Side-chain substitutions in a nanobody directed at a putative pterin-4-alpha-carbinolamine dehydratase

The target is a putative pterin-4-alpha-carbinolamine dehydratase from Candidatus Pacearchaeota, with the sequence: MLSLKEISDEMESLDNWSLESGTAISKVFEFSNFKEAIEFVNKVAEVAEAHSHHPDIVITFNRVRLALTTHDEHGLTKKDFEVAREIDRIK

The starting binder is a nanobody (VHH) of 119 residues: EVQLVESGGGLVQPGRSLTLSCAASGFTVSNYVLGWYRQAPGKQRELVAAIAGGMTYYADSVKGRFTISRDNAKNSIYLQMNSLRPEDTALYYCARPGGDRSLGTSAYWGQGTQVTVSS

Folding the sequences together gives this model.
């Protein structure tokens, strides 16, 4: 589990992610339609599989909310930020 | 639009206190890591204190003297600086890490407020 200083440092490499209760990071992505949202989710799935680390994914029509945490650590680890950085590179 | 506006800097004598304020707009402070950074002439910018949820961080050089706090109703954070030393002289910034890549930033920064500790 990362310290607050380490979380602060890691957040600098991310694009507009929110910190939830100090234990998770999340971001909402918005698309033109449902089909584009699903296409994005499939790309996220590829990233998650490649890292063996999977976000919570909630799809609401054209919006996708992703949340990352390391359940075994009950908080944030470097892997959460590694996956988030790869997700920011999609499109 | 995300904005951070610092205030409360000034000239003070060693041993005295100052309170810095940072008013945030365009986002809810409780959802993000927020920090106070400082940059003295000729030195690199350093993280002084940070707050997120119920967690705080302090640089070793300020522990026991500085206290970061958050007021969710005013959407603001504060830095209470006690027992000020000449070494605390710097331009103090409020910042939110994790900027907006479309705007070419890695963090959101205020414009800074000068703290000068001198006899």
């Amino acid at each position: 589990m990362l310290s607050l200083k380490e979380i602060s440092d890691e957040m600098e490499s991310l694009d507009n992610w929110s910190l939830e209760s100090g234990t998770a990071i999340s971001k909402v992505f918005e698309f033109s339609n449902f089909k584009e949202a699903i296409e994005f989710v499939n790309k996220v799935a590829e990233v998650a599989e490649a890292h063996s680390h999977h976000p919570d994914i909630v799809i609401t029509f054209n919006r996708v909310r992703l949340a990352l945490t390391t359940h075994d650590e009950h908080g944030l680890t470097k892997k959460d930020f590694e996956v988030a950085r790869e997700i920011d590179r999609i499109k | 639009e995300v904005q951070l506006v610092e205030s409360g800097g000034g000239l003070v004598q060693p041993g005295r206190s100052l309170t810095l304020s940072c008013a945030a707009s365009g986002f809810t402070v409780s959802n993000y890591v927020l920090g106070w950074y400082r940059q003295a002439p000729g030195k690199q910018r350093e993280l002084v204190a940070a707050i997120a949820g119920g967690m705080t961080y302090y640089a070793d050089s300020v522990k026991g003297r500085f206290t970061i706090s958050r007021d969710n109703a005013k959407n603001s954070i504060y830095l209470q600086m006690n027992s000020l030393r000449p070494e605390d002289t710097a331009l103090y910034y409020c910042a939110r890490p994790g900027g907006d890549r479309s705007l070419g930033t890695s963090a959101y920064w205020g414009q800074g407020t000068q703290v000068t500790v001198s006899s």

The site considered here lies mostly near the target's N-terminus. It comprises helical residues L4, K5, I7, S8, D9, M11, E12 and S13, strand residues S18 and L19, and loop residues L14, D15, N16, W17, S21, G22 and K91. Both chains are numbered sequentially, without an antibody numbering scheme. None of these nanobodies has been made or assayed, and all structures and binding effects are computed. Each variant derives from, and is compared with, the best design so far, termed the incumbent. Initially this is the starting nanobody, which has no reliable modelled position on the target.

The first variant combines N to L at position 31 and Y to H at position 32, in CDR1, with R to S at position 96, in CDR3. It is predicted to bind worse. Neither it nor its parent is placed with confidence, so contacts cannot explain the difference.

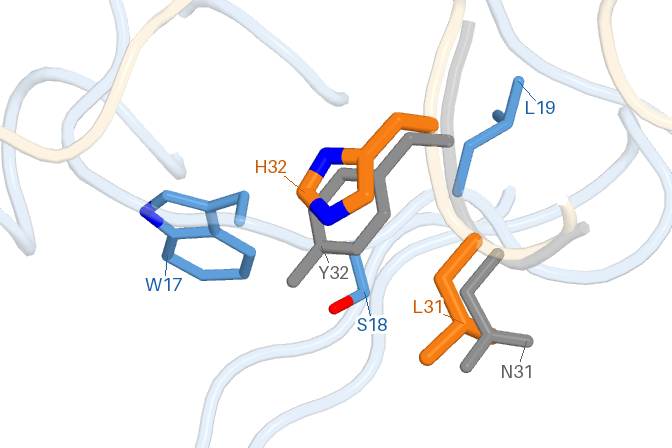
The substitutions at binder positions 31 and 32, with old side chains in gray, new ones in orange, and target W17, S18 and L19 in blue. In every panel, a dashed line is a polar contact in that particular model; the text follows the consensus of the predictions, so the two can differ.

Substituting G to N at position 99, in CDR3, has a negative predicted effect. Asparagine allows the backbone less freedom than glycine, but the binding mode remains undefined and the cause is unknown.

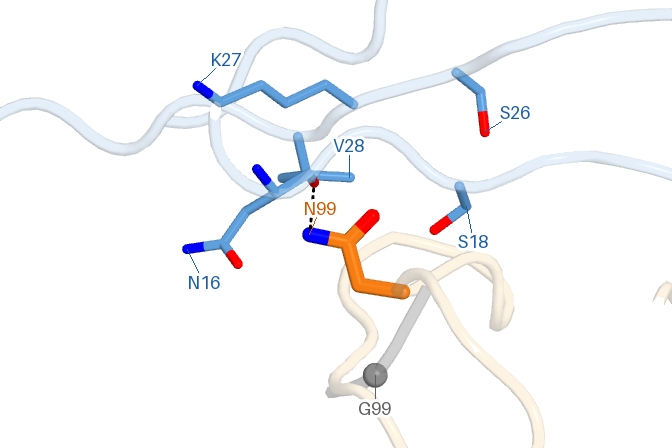
G to N at position 99, with the old binder laid onto the new pose beside target N16, S18, S26, K27 and V28.

S to R at position 106, also in CDR3, gives a poorer predicted binder. The added positive charge brings no dependable pose, and the starting design remains the incumbent.

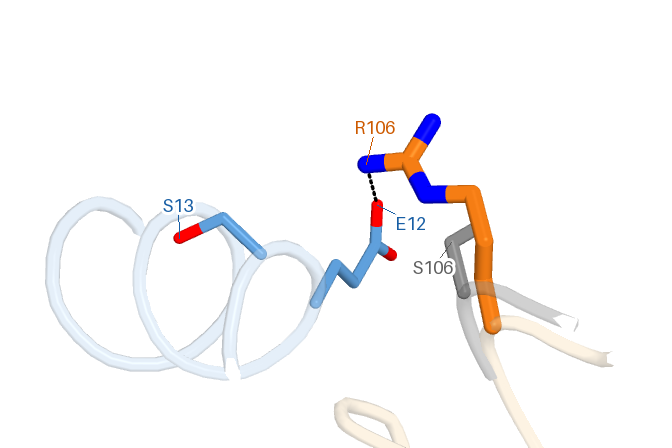
S to R at position 106, with target E12 and S13.

The next variant carries A to G at position 52 and M to R at position 55, in CDR2, together with A to R at position 107, in CDR3. It is predicted to bind better, and a defined interface emerges. Binder R107 forms salt bridges with target D9 and E12, lies against E12, and hydrogen bonds to S8, including its backbone. Binder R55 hydrogen bonds to the backbone of target L2, while G52 grazes target L4 and L19. A long cationic side chain suits the acidic face of the helix, although this variant does not isolate the contribution of R107. All three substitutions pass into the new incumbent.

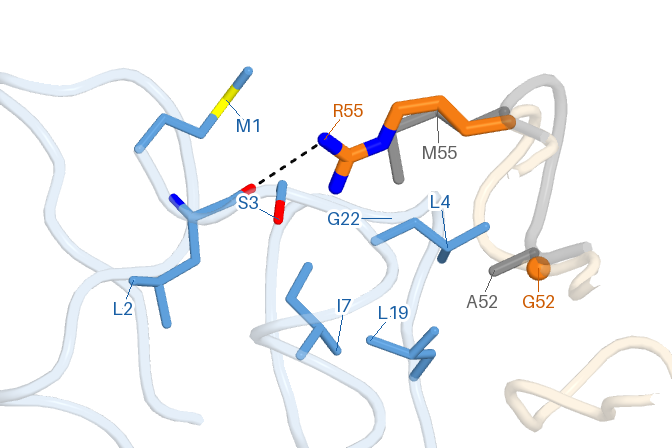
M to R at position 55 and A to G at position 52, with target residues including L2, L4 and L19.

With G to K at position 98, the nanobody is predicted to bind far worse. This CDR3 glycine makes only glancing contact with target M11, E12 and L14, and the lysine variant cannot be reliably placed. The loop may need a small or flexible residue here.

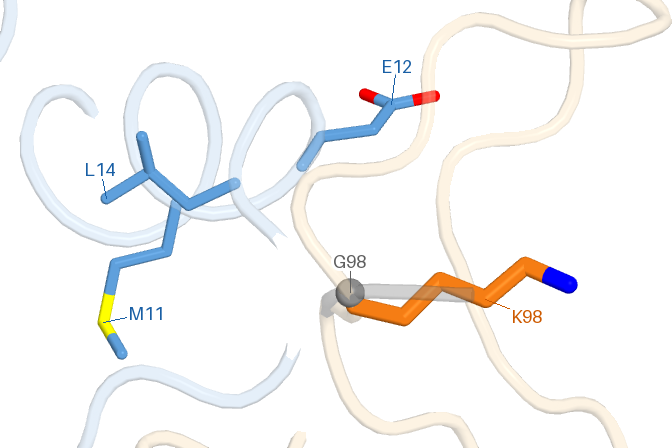
G to K at position 98, laid onto the earlier pose beside target M11, E12 and L14.

Pairing G to N at position 99 with T to Y at position 105 is predicted to be strongly deleterious. In the incumbent, G99 only brushes target L14 and D15, and T105 has no consistent partner. Such sparse contacts do not explain why the pose becomes uncertain, though a change in CDR3 shape could.

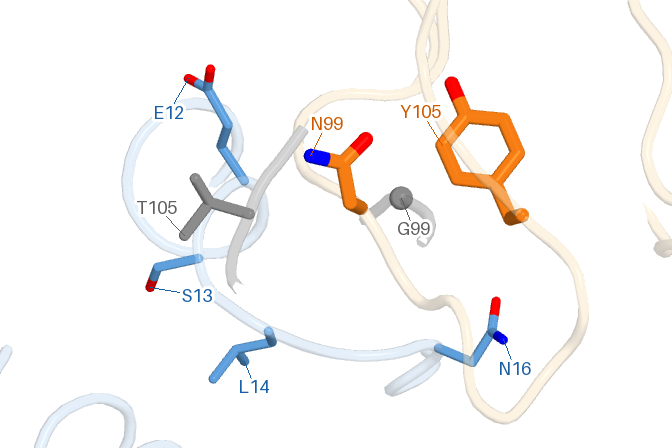
The substitutions at positions 99 and 105, laid onto the earlier pose beside target E12, S13, L14 and N16.

For G to A at position 52, a return to the starting residue, the predicted effect is negative. Alanine touches target L4 and L19 as lightly as glycine does, but other contacts change. Binder R55 gains packing against target L4 while binder V33 loses it, and the hydrogen bond from binder R96 to target N16 disappears. The extra methyl group may alter how the loops sit. This comparison isolates a predicted benefit of G52, which is retained.

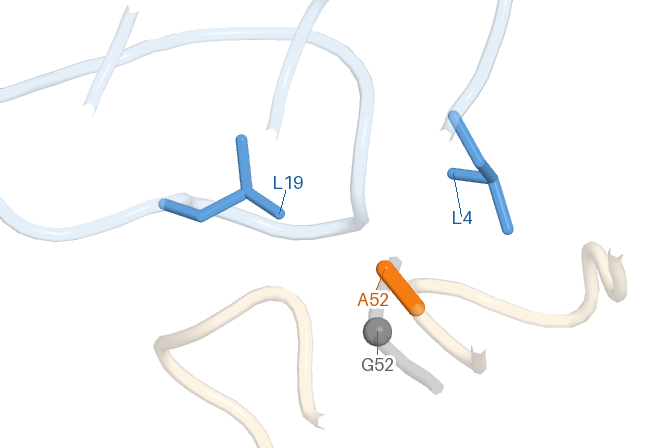
G to A at position 52, with target L4 and L19.

A variant bearing P to T at position 97 and R to I at position 107 is a much poorer predicted binder, with no settled orientation. It gives up the proline ring that rests on target M11 and the charge that pairs with target D9 and E12. Either loss could be responsible.

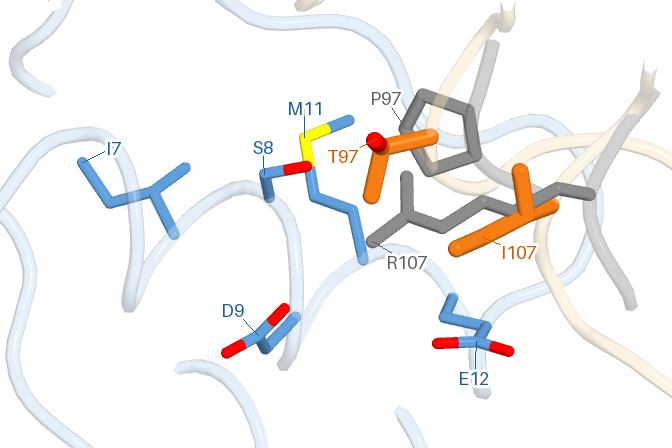
The substitutions at positions 97 and 107, laid onto the earlier pose beside target I7, S8, D9, M11 and E12.

Together, G to Y at position 53, R to L at position 101 and Y to F at position 108 have a large negative predicted effect. In the incumbent, G53 skims target L19, S21 and G22, R101 lies against target D15, and Y108 just reaches target N16. The variant has no trustworthy pose. Crowding in CDR2 and the loss of a positive charge beside aspartate are both plausible causes.

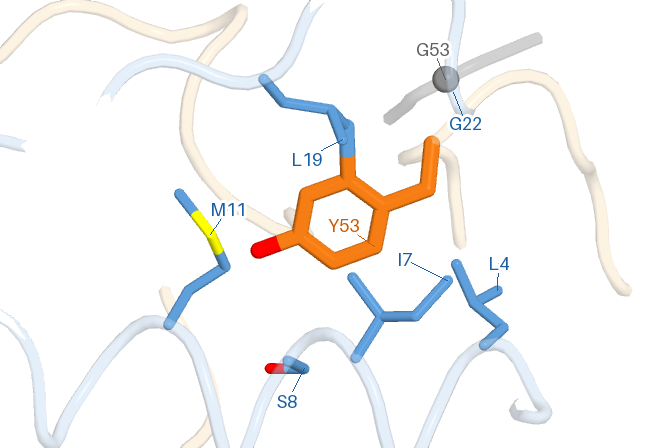
G to Y at position 53, with target residues including L4, M11, L19 and G22.

The combination of R to H at position 96, G to W at position 98 and Y to S at position 108 is predicted to bind far worse. It removes the arginine that hydrogen bonds to target N16, shortens another neighbor of N16, and puts an indole where glycine approaches target M11, E12 and L14. No clear binding mode survives, and the effects cannot be separated.

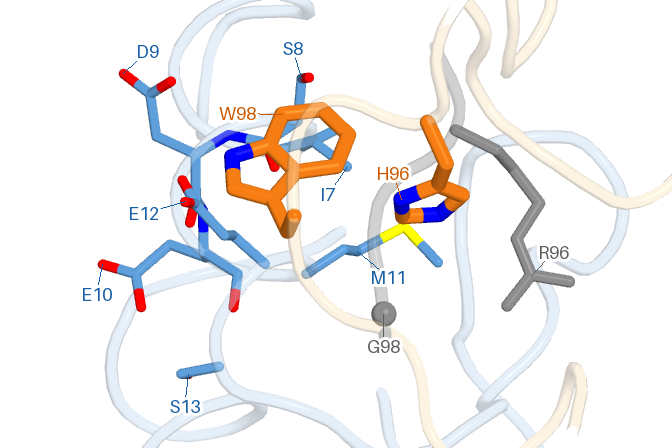
The substitutions at positions 96 and 98, laid onto the earlier pose beside target I7 through S13.

On its own, R to Y at position 101 is predicted to be strongly deleterious. The arginine packs against target D15, and with tyrosine the placement becomes unreliable. A neutral, stiffer side chain probably suits this acidic neighbor less well, although an effect on loop conformation is also possible.

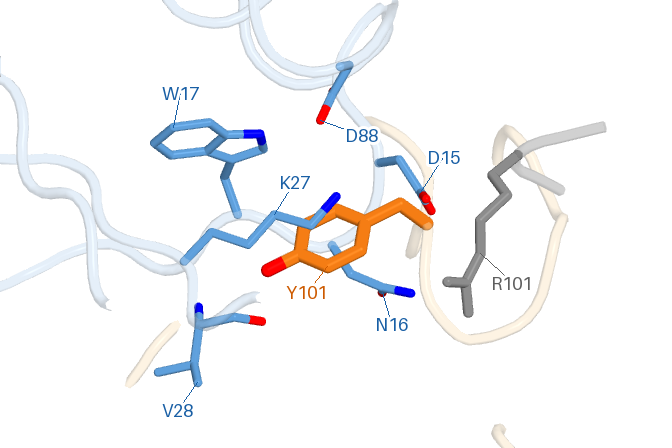
R to Y at position 101, laid onto the earlier pose beside target residues including D15, N16 and W17.

Introducing R to M at position 55 with S to H at position 106 yields a better predicted binder. The restored methionine trades arginine's hydrogen bond to the backbone of target L2 for nonpolar packing against target L4. Where serine only grazes target E12, binder H106 forms a backbone-to-backbone hydrogen bond with it. Binder P97 and T105 also gain packing against E12, and the backbones of binder G99 and target L14 become hydrogen bonded. Because its bond uses the main chain, histidine may act through loop shape. The separate contributions are unknown, and both substitutions enter the incumbent.

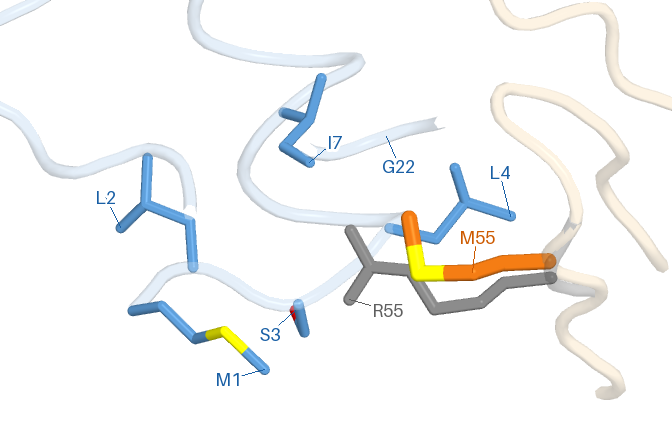
R to M at position 55, with target residues including L2, L4 and I7.

G to Q at position 98 has a strongly negative predicted effect. Unlike glycine, glutamine packs against target M11 and hydrogen bonds to the backbone of target W17, and binder A50 and Y57 gain contact with target L4. However, binder N31 loses its packing against target S18, and binder Y32 and P97 lose theirs against M11. Glutamine appears to make its own contacts at the expense of more useful ones.

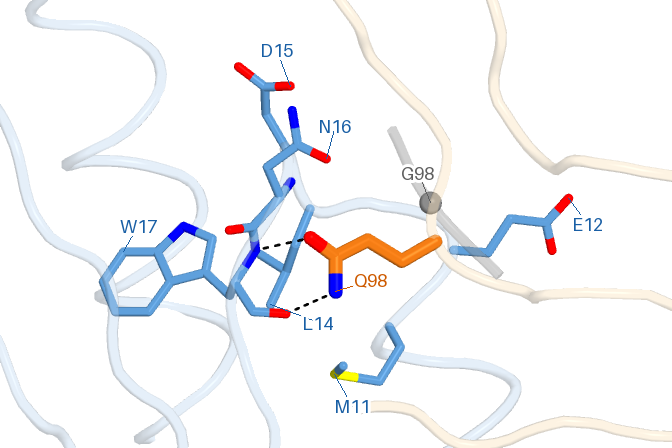
G to Q at position 98, with target residues including M11, E12, L14 and W17.

When Y to S at position 57 accompanies G to R at position 98, the variant is predicted to bind much worse. The CDR2 tyrosine has only marginal contact with target L4 and K5, and the variant cannot be positioned with any certainty. The result fits an intolerance of bulk at position 98, though the missing ring may contribute.

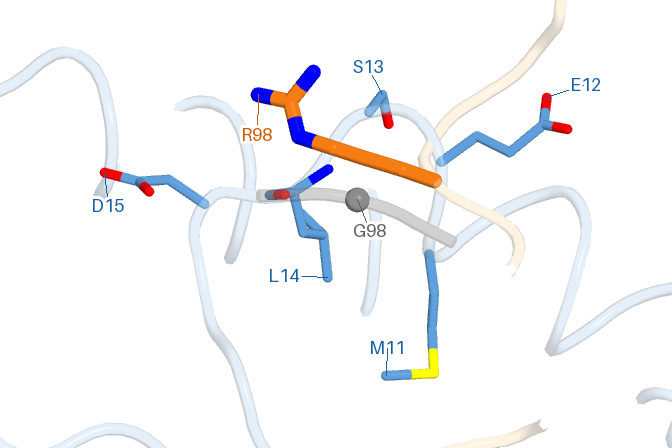
G to R at position 98, laid onto the earlier pose beside target M11 through D15.

G to K at position 98, now made in the current incumbent, gives a far poorer predicted binder. Glycine's light contact with target M11, E12 and L14 again gives way to an undefined pose, so the substitutions at positions 55 and 106 have not made lysine acceptable.

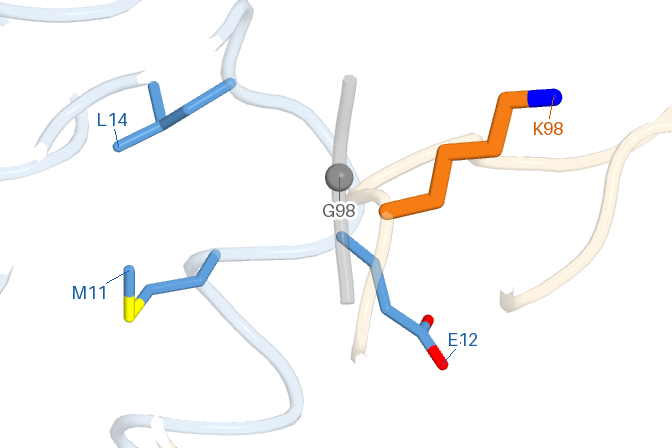
G to K at position 98, superposed on the earlier pose with target M11, E12 and L14.

Combining P to R at position 97 with R to I at position 107 is predicted to be highly deleterious. The incumbent's P97 packs against target M11 and E12, and its R107 bonds to target S8, D9 and E12. The variant keeps the same net charge but lacks a credible pose, suggesting that the location of the arginine, the shape of the proline, or both matter more than overall charge.

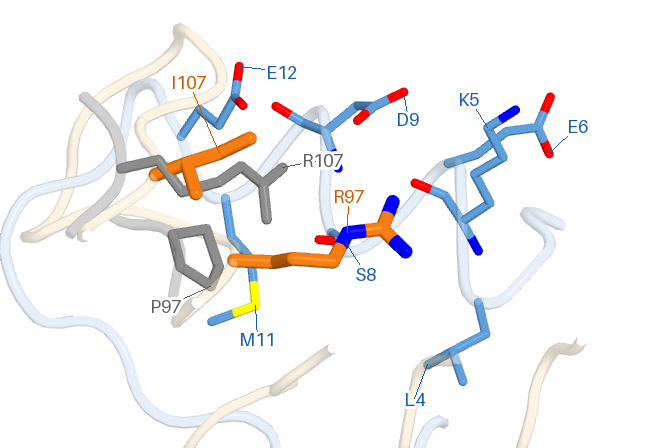
The substitutions at positions 97 and 107, laid onto the earlier pose beside target residues including S8, D9, M11 and E12.

V to P at position 33, in CDR1, is predicted to be beneficial. Valine contacts target L4 and S8, whereas proline sits against S8, M11 and L19, spanning helix and strand. Binder A50 picks up contact with target L4, while binder R101 ceases to pack against target D15. The compact ring plausibly fits this largely nonpolar patch and may also stiffen the loop. This variant becomes the incumbent.

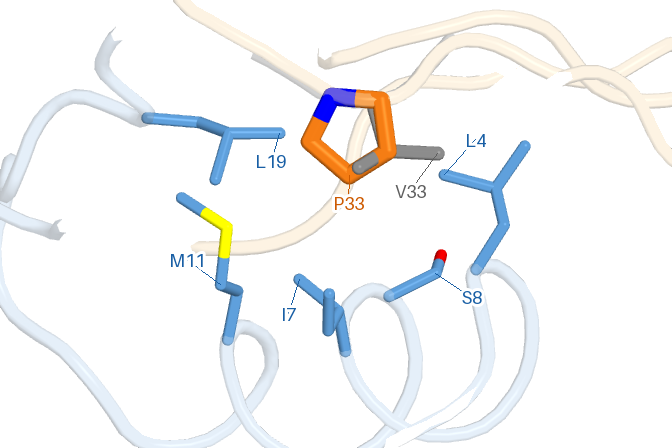
V to P at position 33, with target L4, I7, S8, M11 and L19.

A variant with G to A at position 53 and P to L at position 97 is predicted to bind far worse. The nanobody shifts on the target. Its A53 packs against target G22, which glycine only skims, and its L97 meets target L4 and S8 in place of proline's S8, M11 and E12. Binder P33 gains target L4, S21 and G22, but binder Y32 no longer packs against target M11, and binder N31 loses both its packing against target S18 and its backbone hydrogen bond with target L19. Added bulk at either position may push CDR1 out of register.

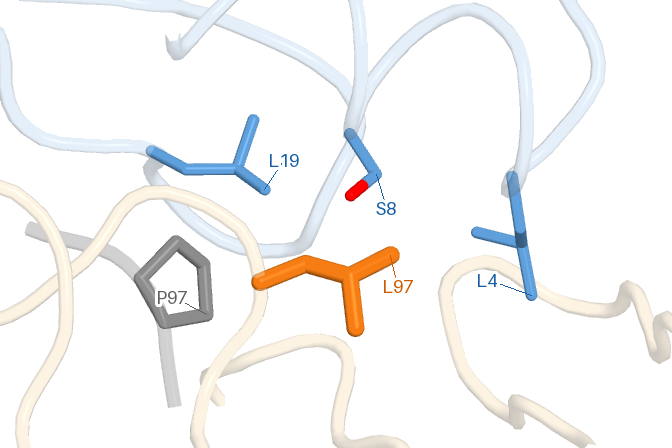
P to L at position 97, with the old binder laid onto the new pose beside target L4, S8 and L19.

The best design overall therefore differs from the start by V to P at position 33, A to G at position 52, S to H at position 106 and A to R at position 107. It is predicted to bind far better than the starting nanobody, although confidence in its modelled interface is moderate. Its sequence is: EVQLVESGGGLVQPGRSLTLSCAASGFTVSNYPLGWYRQAPGKQRELVAAIGGGMTYYADSVKGRFTISRDNAKNSIYLQMNSLRPEDTALYYCARPGGDRSLGTHRYWGQGTQVTVSS

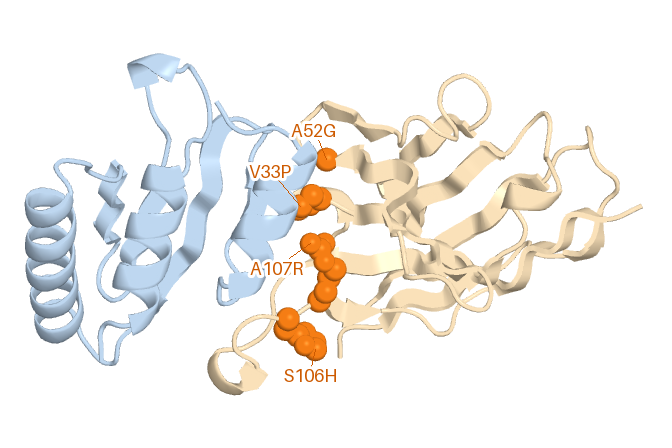
The whole final complex, with the target in pale blue, the binder in pale orange, and side chains that differ from the start as orange spheres.

The predictions favor a binder that meets the acidic side of the target helix with a well-placed positive charge. Binder R107 supplies it, pairing with target D9 and E12 and hydrogen bonding to S8, while binder T105 and the backbone of H106 also engage E12. The neighboring surface is best served by nonpolar side chains, with the compact rings of binder P33 and P97 against target S8 and M11, the aromatic binder Y32 against M11, and binder A50 and M55 against target L4. Framework residue L47 rests against target K5, and binder N31 holds the strand by packing against target S18 and pairing with the backbone of L19.

The predictions also favor glycine at binder position 52 and especially at position 98, where every replacement tried is long or bulky and belongs to a much poorer predicted binder. They disfavor tyrosine in place of R101 and, on the evidence of combined substitutions only, enlarging G53 or replacing P97 or R107. New contacts are not predicted to help when they cost the binder its existing hold on target M11, S18 and L19.